Scientist: This site offers a largely greasy helical surface bordered by charged side chains, so a binder must cover the hydrocarbon without stranding a charge. The target is a DUF982 domain-containing protein from Oryzicola mucosus, and the binder is an antibody Fv, numbered sequentially along each chain.

Target: MDATQFAVPVRINTKDGVIREIYSAEDALEVLFDWPRRQGPLYEKALETCLIATVGGETAERAQNAFRLFSRASGILAKDMMYPKDRRRNHTRHL

Starting design: VH: EVKLQESGGGLVQPGGSMKLSCVASGFTYRFFVSSWVRQSPEKGLEWVAEIDIKPFNYATHYAESVKGKFIISRDDSKSRLYLQMNSLRAEDTGIYYCVLNLYGIPAFVYWGQGTSVTVSS VL: DIQLTQSPAFMAASPGEKVTITCSVSSSVPNLQIHWYQQKSETSPKPWIYGTSNLQSGVPVRFSGSGSGTSYSLTISSMEAEDAATYYCQQSNEFPFTFGGGTKLEIK

Here is the predicted structure of the unmutated complex.
């Protein structure tokens, strides 16, 4: 078991419109190192936690969470076209 | 296994130039903030220069004593760190270490073996 | 520049003795920015203690560090022959990063 492996991949939209699945802190770092804007605390936290995870100083779960938050804030987090079945049953809007 | 190996040291005349290099293996070099630290009997350990990682635009910092005469650089594709040293003087004599630091976090610091530089007529 | 002054410059200790080495910093720094290195003859400095009190991997538990503000120390609870070395403190709070002058510790 690689300490940098994400338990669940983070799915992101690339600039080409293709979904990319990010399985590890190293995979996340490929995205972060090529990121055209490097400002903001969520970018910095994602970068820091993913880098530290590569040497065993941070858990893959914390790195995954930081990268996911960065991806959502940056507008690249893939949104499932369908909610998970359990979440749709428990996530009801009374509108 | 993590290894850092400096090279390029030797004897040089005052006013001369020399280029040091450091090759990193056994880890992903592009993740590391990279520095040169020198050591002499007279001055002990002295931080010389630092170059940051790509996300921070490879920003550089220099000790005042070497600013304007030393140039730090890196080649991430070759896992190499460099120090171009110009206008050398006797006070630049010492052992030069490459020092790699993950994102500047002190828990993850690695030192090379050092290369000797002697500036003497 | 932040100056670090180590004391003593030299000391000797018998096996089993408690050893304390001090590092005085010219202006207050966060203790997360004070680090210690061990250097033995003919080798490069080894990272030893980081952030004042955190032992690097492989450092014996007889070593400890403490301090805050302008005063820091490295302590060996019971001296062993292998602890004979020169110890350096370093600050990483601001450029230029600076080192203490070293404390040479010998075994009696």
């Amino acid at each position: 078991m690689d300490a940098t492996q994400f338990a669940v991949p983070v799915r992101i939209n690339t600039k080409d419109g293709v979904i990319r699945e990010i399985y590890s802190a190293e995979d996340a770092l490929e995205v972060l190192f090529d990121w055209p804007r490097r400002q903001g605390p969520l970018y910095e936290k994602a970068l820091e936690t993913c880098l530290i995870a590569t040497v065993g100083g941070e858990t893959a779960e914390r790195a995954q969470n930081a990268f996911r938050l960065f991806s959502r804030a940056s507008g690249i987090l893939a949104k499932d076209m369908m909610y998970p079945k359990d979440r749709r049953r428990n996530h009801t809007r009374h509108l | 296994e993590v290894k850092l190996q400096e090279s390029g040291g030797g004897l040089v005349q005052p006013g001369g130039s020399m280029k040091l290099s450091c090759v990193a293996s056994g880890f992903t070099y592009r993740f590391f903030v990279s520095s040169w630290v020198r050591q002499s009997p007279e001055k002990g350990l002295e931080w010389v220069a630092e170059i940051d990682i790509k996300p921070f635009n490879y920003a550089t910092h220099y000790a005042e004593s070497v600013k304007g005469k030393f140039i730090i650089s890196r080649d991430d594709s070759k896992s190499r760190l460099y120090l171009q040293m110009n206008s050398l003087r006797a006070e630049d004599t010492g052992i030069y270490y490459c020092v790699l630091n993950l994102y500047g976090i002190p828990a993850f610091v690695y030192w090379g073996q050092g290369t000797s530089v002697t500036v003497s007529s | 520049d932040i100056q670090l002054t180590q004391s003593p410059a030299f000391m000797a200790a018998s096996p089993g003795e408690k050893v304390t080495i001090t590092c005085s910093v010219s202006s207050s720094v966060p203790n997360l920015q004070i680090h210690w290195y061990q250097q033995k003859s003919e080798t490069s400095p080894k990272p030893w203690i980081y952030g004042t009190s955190n032992l690097q991997s492989g450092v014996p538990v007889r070593f400890s560090g403490s301090g805050s503000g302008t005063s820091y120390s490295l302590t060996i609870s019971s001296m062993e022959a292998e602890d004979a070395a020169t110890y350096y403190c370093q600050q990483s709070n601001e450029f230029p990063f600076t080192f203490g002058g070293g404390t040479k510790l010998e075994i009696k």

Colleague: Every structure and binding effect here is computed, not measured.

Scientist: Step one is heavy F31→Y, P55→L and L102→F. In CDR-H1, F31 lies against target L29, F33, L51 and T54. P55 in CDR-H2 meets target F33 and L47, and L102 in CDR-H3 meets target L51 and V55. Is binding affected?

Colleague: It seems so: predicted binding weakens sharply. No reliable pose emerges, so crowding by larger side chains is only a guess.

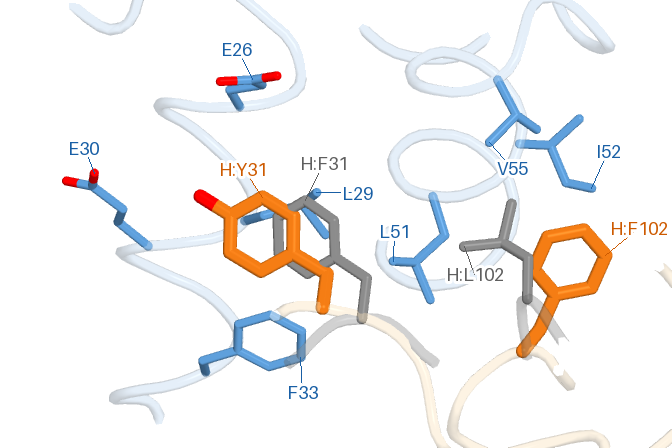
Heavy F31→Y and L102→F near target L29, F33 and L51, with old side chains gray, new ones orange and target residues blue. Here and below, any dashes link polar atoms that lie close in one sampled model; the description keeps to bonds found in a majority of the models.

Scientist: Take heavy F31→W, L102→F and Y103→F. Y103 rests on target L47, E48 and L51. Stronger, weaker or unchanged?

Colleague: Much weaker, by prediction. The binder again has no dependable placement, and extra bulk may be responsible.

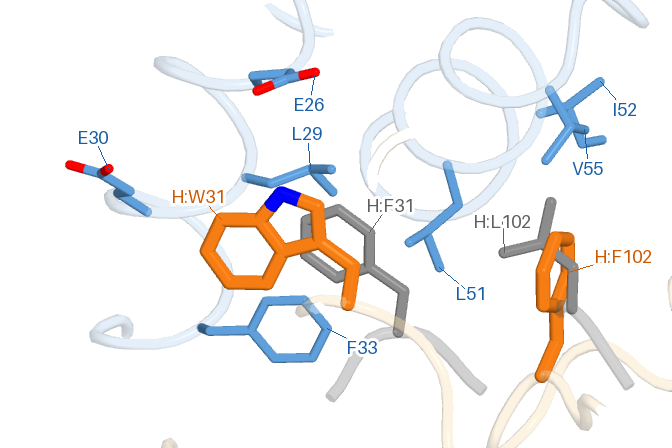
Heavy F31→W and L102→F near target L29, F33, L51 and V55.

Scientist: Would heavy R30→K, I53→G and P55→I lose grip? R30 grazes target E30 and F33, while I53 and P55 both lean on that F33.

Colleague: No, the predicted grip stays about the same, so the baseline stands. In a different pose, heavy K30 forms a salt bridge with target E30, G53 loses contact, and I55 meets target F33 and R38. Gains may offset losses.

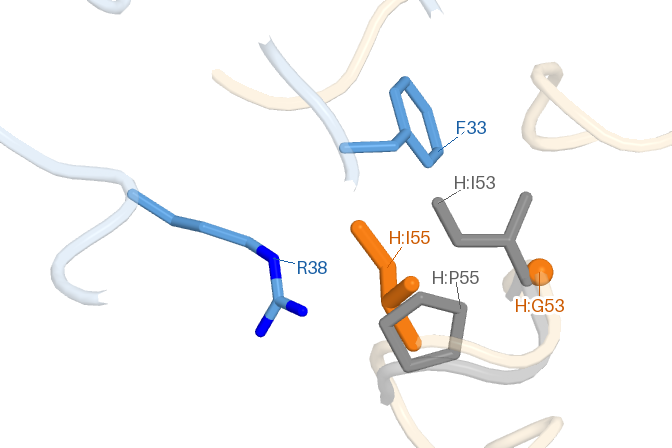
Heavy P55→I and I53→G near target F33 and R38, with the old binder superimposed on the new pose.

Scientist: Do heavy R30→V, F31→V and L102→V, at those same contacts, bind more tightly than the baseline?

Colleague: No, modelled binding is weaker. Heavy V30 meets target F33 and V102 keeps its partners, but V31 reaches only target L51. Heavy F32 gains target V55, while heavy K54 approaches the similarly positive target R38. Lost coverage and repulsion could both contribute.

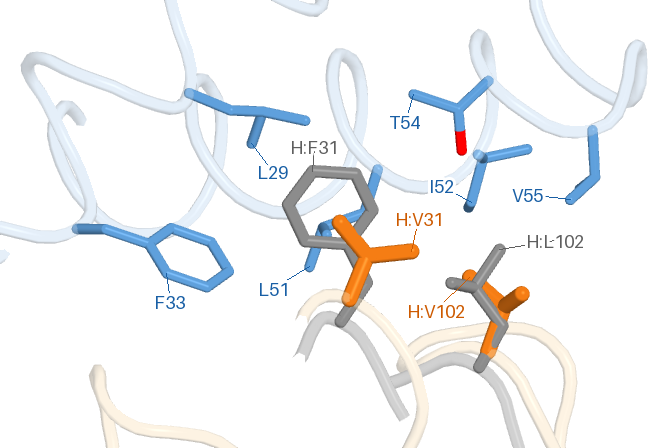
Heavy F31→V and L102→V near target F33, L51 and V55.

Scientist: Do heavy F31→L, L102→F and F108→S make a weaker binder? F108, in CDR-H3, has no stable target contact.

Colleague: Yes, a far weaker one is predicted, with no trustworthy pose. Every variant with heavy F102 has fared this way, but each also replaces F31, so I cannot separate them.

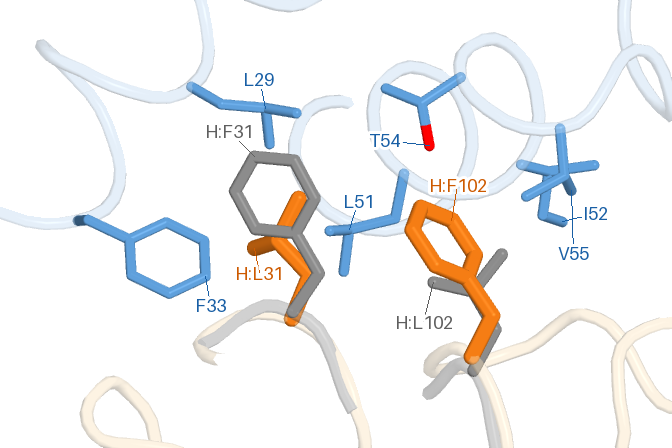
Heavy F31→L and L102→F near target L29, F33, L51 and V55, with the variant superimposed on the earlier pose.

Scientist: Heavy R30→L, F31→T and Y103→R revisit the residues around target F33 and L51. Tighter or looser?

Colleague: Much looser, in the prediction. Heavy L30 meets target F33, T31 keeps only target F33 and L51, and R103 merely brushes target E48, L51 and I52. Giving up both rings probably leaves nonpolar surface poorly covered.

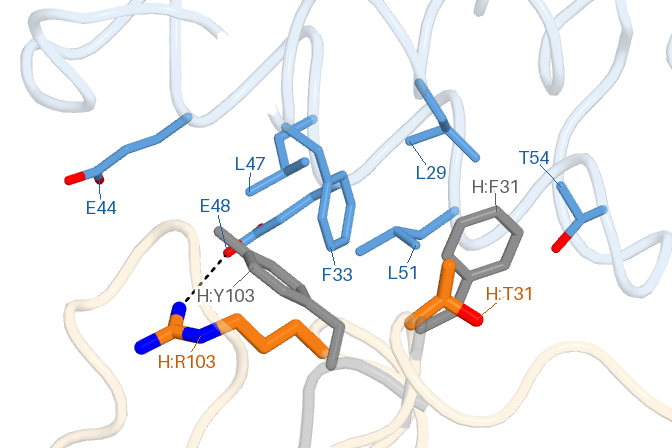
Heavy F31→T and Y103→R near target F33, L47, E48 and L51.

Scientist: Do heavy F56→L and light S92→N affect binding? F56, in CDR-H2, touches target L47; S92, in CDR-L3, has no lasting contact.

Colleague: They seem to: predicted binding improves, and this becomes the baseline. Neither new residue holds the target, but the pose shifts. Heavy R30 pairs with target E26, heavy F32 reaches target V55, and heavy L102 adds target I52. Heavy K54 loses its salt bridge to target D34, heavy P55 leaves target L47, and heavy Y103 leaves target E48. The reseating may explain the gain.

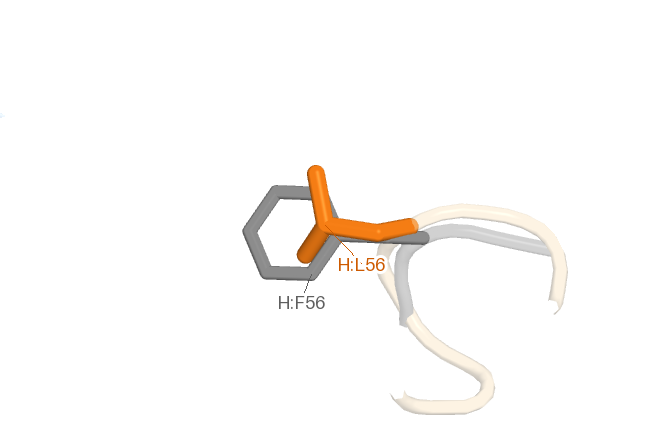
Heavy F56→L, with the old binder superimposed on the new pose and no target residue close enough to draw.

Scientist: Sort heavy N101→K and F108→Y with light F95→Y: stronger, weaker or unchanged? Only F108 has steady contacts, now with target I52 and V55.

Colleague: Stronger, as computed, and all three carry forward. Heavy Y108 keeps those partners, the other two stay off the target, and heavy L102 loses target I52. These contacts don't explain the improvement.

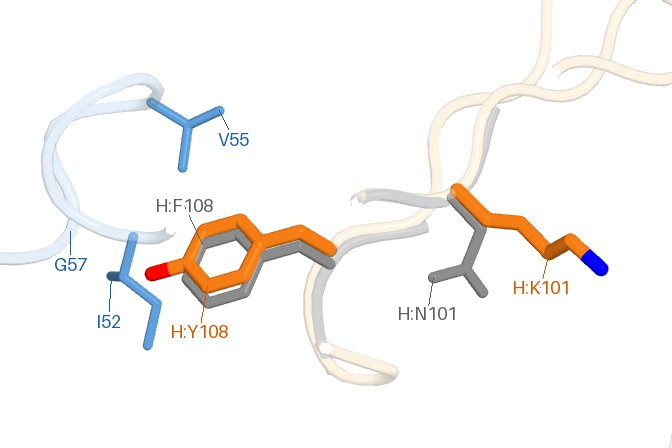
Heavy F108→Y and N101→K near target I52, V55 and G57.

Scientist: Would heavy P55→T and I105→V lose grip? P55 touches target F33, and I105, in CDR-H3, spans target E48, L51 and I52.

Colleague: Yes, the grip is expected to loosen. Heavy T55 keeps its partner, but the shorter V105 misses target E48, and heavy R30 loses its salt bridge to target E26. Either loss could matter.

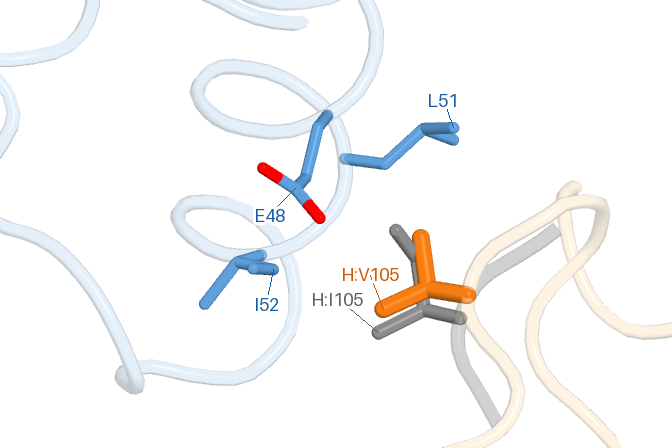
Heavy I105→V near target E48, L51 and I52.

Scientist: Do heavy F27→V, F31→H and Y103→D bind more tightly? F27 skims target V55, F31 keeps its original partners, and Y103 now lies on target F33.

Colleague: No, predicted binding is far weaker, and the pose is unresolved. Polar and charged groups probably pay to shed water against this oily surface.

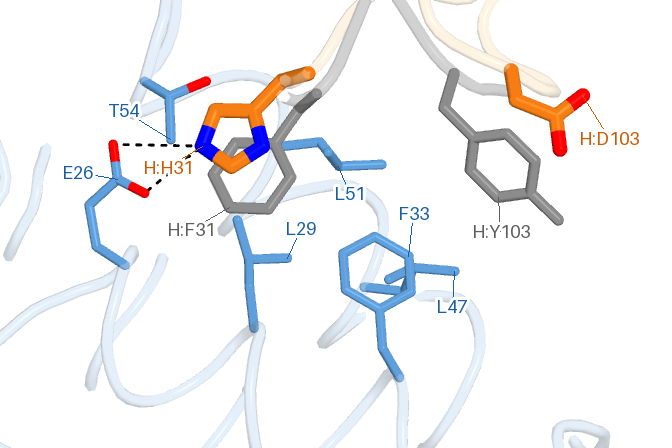
Heavy F31→H and Y103→D near target L29, F33, L47 and L51.

Scientist: Heavy P55→I and Y103→V both replace residues touching target F33. Is that a weaker binder?

Colleague: Yes, much weaker in the model. Heavy I55 stays on target F33, but V103 meets target L51 instead, and heavy I53 also loses target F33. I suspect the missing ring, since heavy I55 was tolerated earlier, though with other edits and another pose.

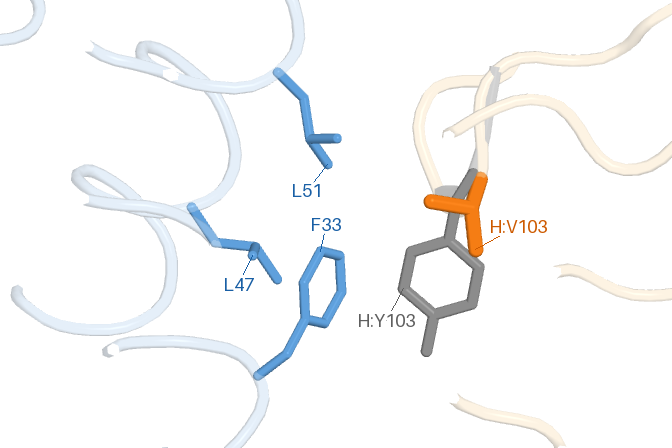
Heavy Y103→V near target F33, L47 and L51.

Scientist: Consider heavy F27→I, K101→Q and G104→K. F27 just skims target V55, and the two CDR-H3 residues have no steady contact. Tighter or looser?

Colleague: Tighter, by prediction, giving a new baseline. Heavy I27 and Q101 make no steady contact, while K104 forms a salt bridge with target E44. That pairing is a plausible cause, though it isn't tested alone.

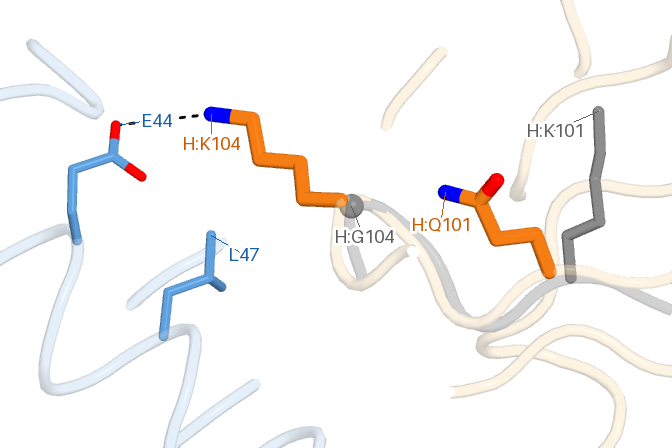
Heavy G104→K and K101→Q near target E44 and L47.

Scientist: Do heavy F32→H, L102→R and K104→R affect binding? F32 touches target V55, L102 currently covers target L51, I52 and V55, and K104 pairs with target E44.

Colleague: They seem to: computed binding drops steeply. Heavy H32 loses contact, R102 keeps target V55 and hydrogen-bonds to target T54, and R104 only grazes target E48. The pose shifts, with heavy R30 and K54 meeting target F33 and K54 regaining target D34. But heavy R30 loses target E26, and heavy F31 loses target E26 and T54. The new contacts apparently cannot repay the lost packing and salt bridges.

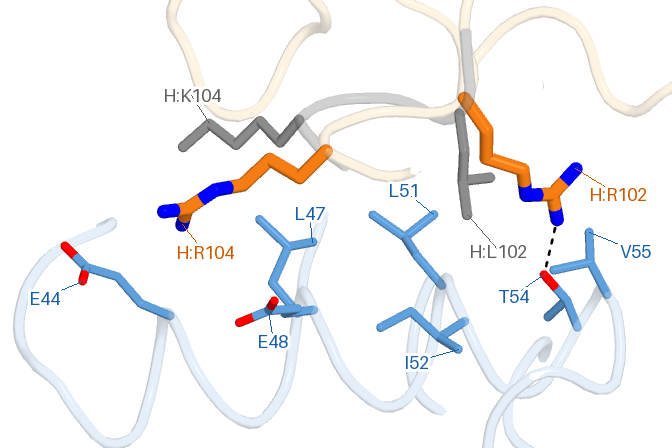
Heavy L102→R and K104→R near target E44, E48, L51, T54 and V55.

Scientist: Sort heavy I105→L and A107→G into stronger, weaker or unchanged. I105 spans target E48, L51 and I52; A107 holds no target residue.

Colleague: Weaker, as predicted. Heavy L105 keeps the same partners and G107 gains none, so contacts don't explain it. Altered branching or a floppier loop might.

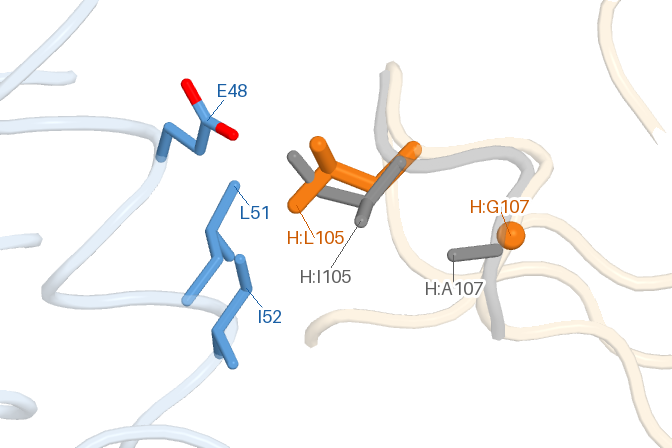
Heavy I105→L and A107→G near target E48, L51 and I52.

Scientist: Would heavy L56→W and Y108→F lose grip? L56 brushes target R38, and Y108 rests on target I52 and V55.

Colleague: Yes, the modelled grip loosens. Both positions keep their contacts, and heavy R30 even gains a salt bridge with target E30, so the cause is unclear. Tyrosine at heavy 108 accompanies the better design in both comparisons, but is never isolated.

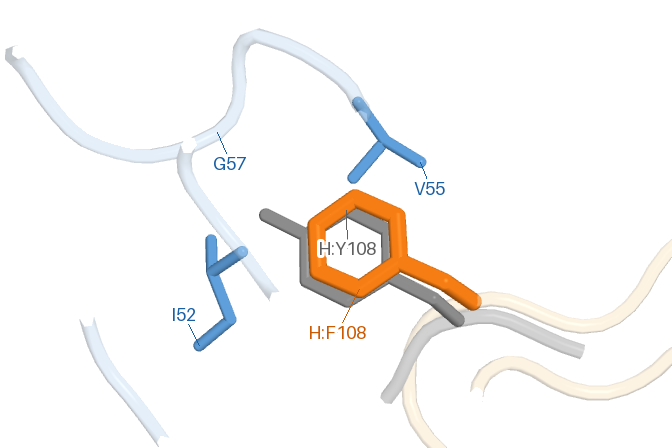
Heavy Y108→F near target I52, V55 and G57.

Scientist: Which design comes out best?

Colleague: The one carrying heavy F27→I, F56→L, N101→Q, G104→K and F108→Y, with light S92→N and F95→Y. It is predicted to bind far better than the start, with a confidently modelled interface.

Final design: VH: EVKLQESGGGLVQPGGSMKLSCVASGITYRFFVSSWVRQSPEKGLEWVAEIDIKPLNYATHYAESVKGKFIISRDDSKSRLYLQMNSLRAEDTGIYYCVLQLYKIPAYVYWGQGTSVTVSS VL: DIQLTQSPAFMAASPGEKVTITCSVSSSVPNLQIHWYQQKSETSPKPWIYGTSNLQSGVPVRFSGSGSGTSYSLTISSMEAEDAATYYCQQNNEYPFTFGGGTKLEIK

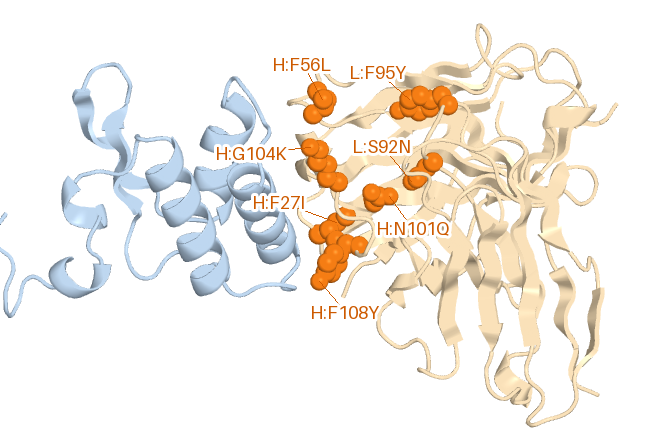
The final complex, with the target pale blue, the binder pale orange and side chains that differ from the start as orange spheres.

Scientist: So what does this target want?

Colleague: The predictions favor a closely fitted hydrophobic center, supplied by the heavy chain. Heavy F31 spreads its ring across target E26, L29, F33, L51 and T54, while heavy Y103, I53 and P55 gather on target F33. Aliphatic heavy L102 and I105 cover target L51 and I52, and aromatic heavy F32 and Y108 cover target V55. At the rim, they favor positive side chains: heavy R30 for target E26 and heavy K104 for target E44.

They disfavor replacing heavy F31 or Y103, putting bulk or charge at heavy 102, and trimming or rebranching heavy I105. Because edits always come in groups, these are patterns rather than proven single-residue effects.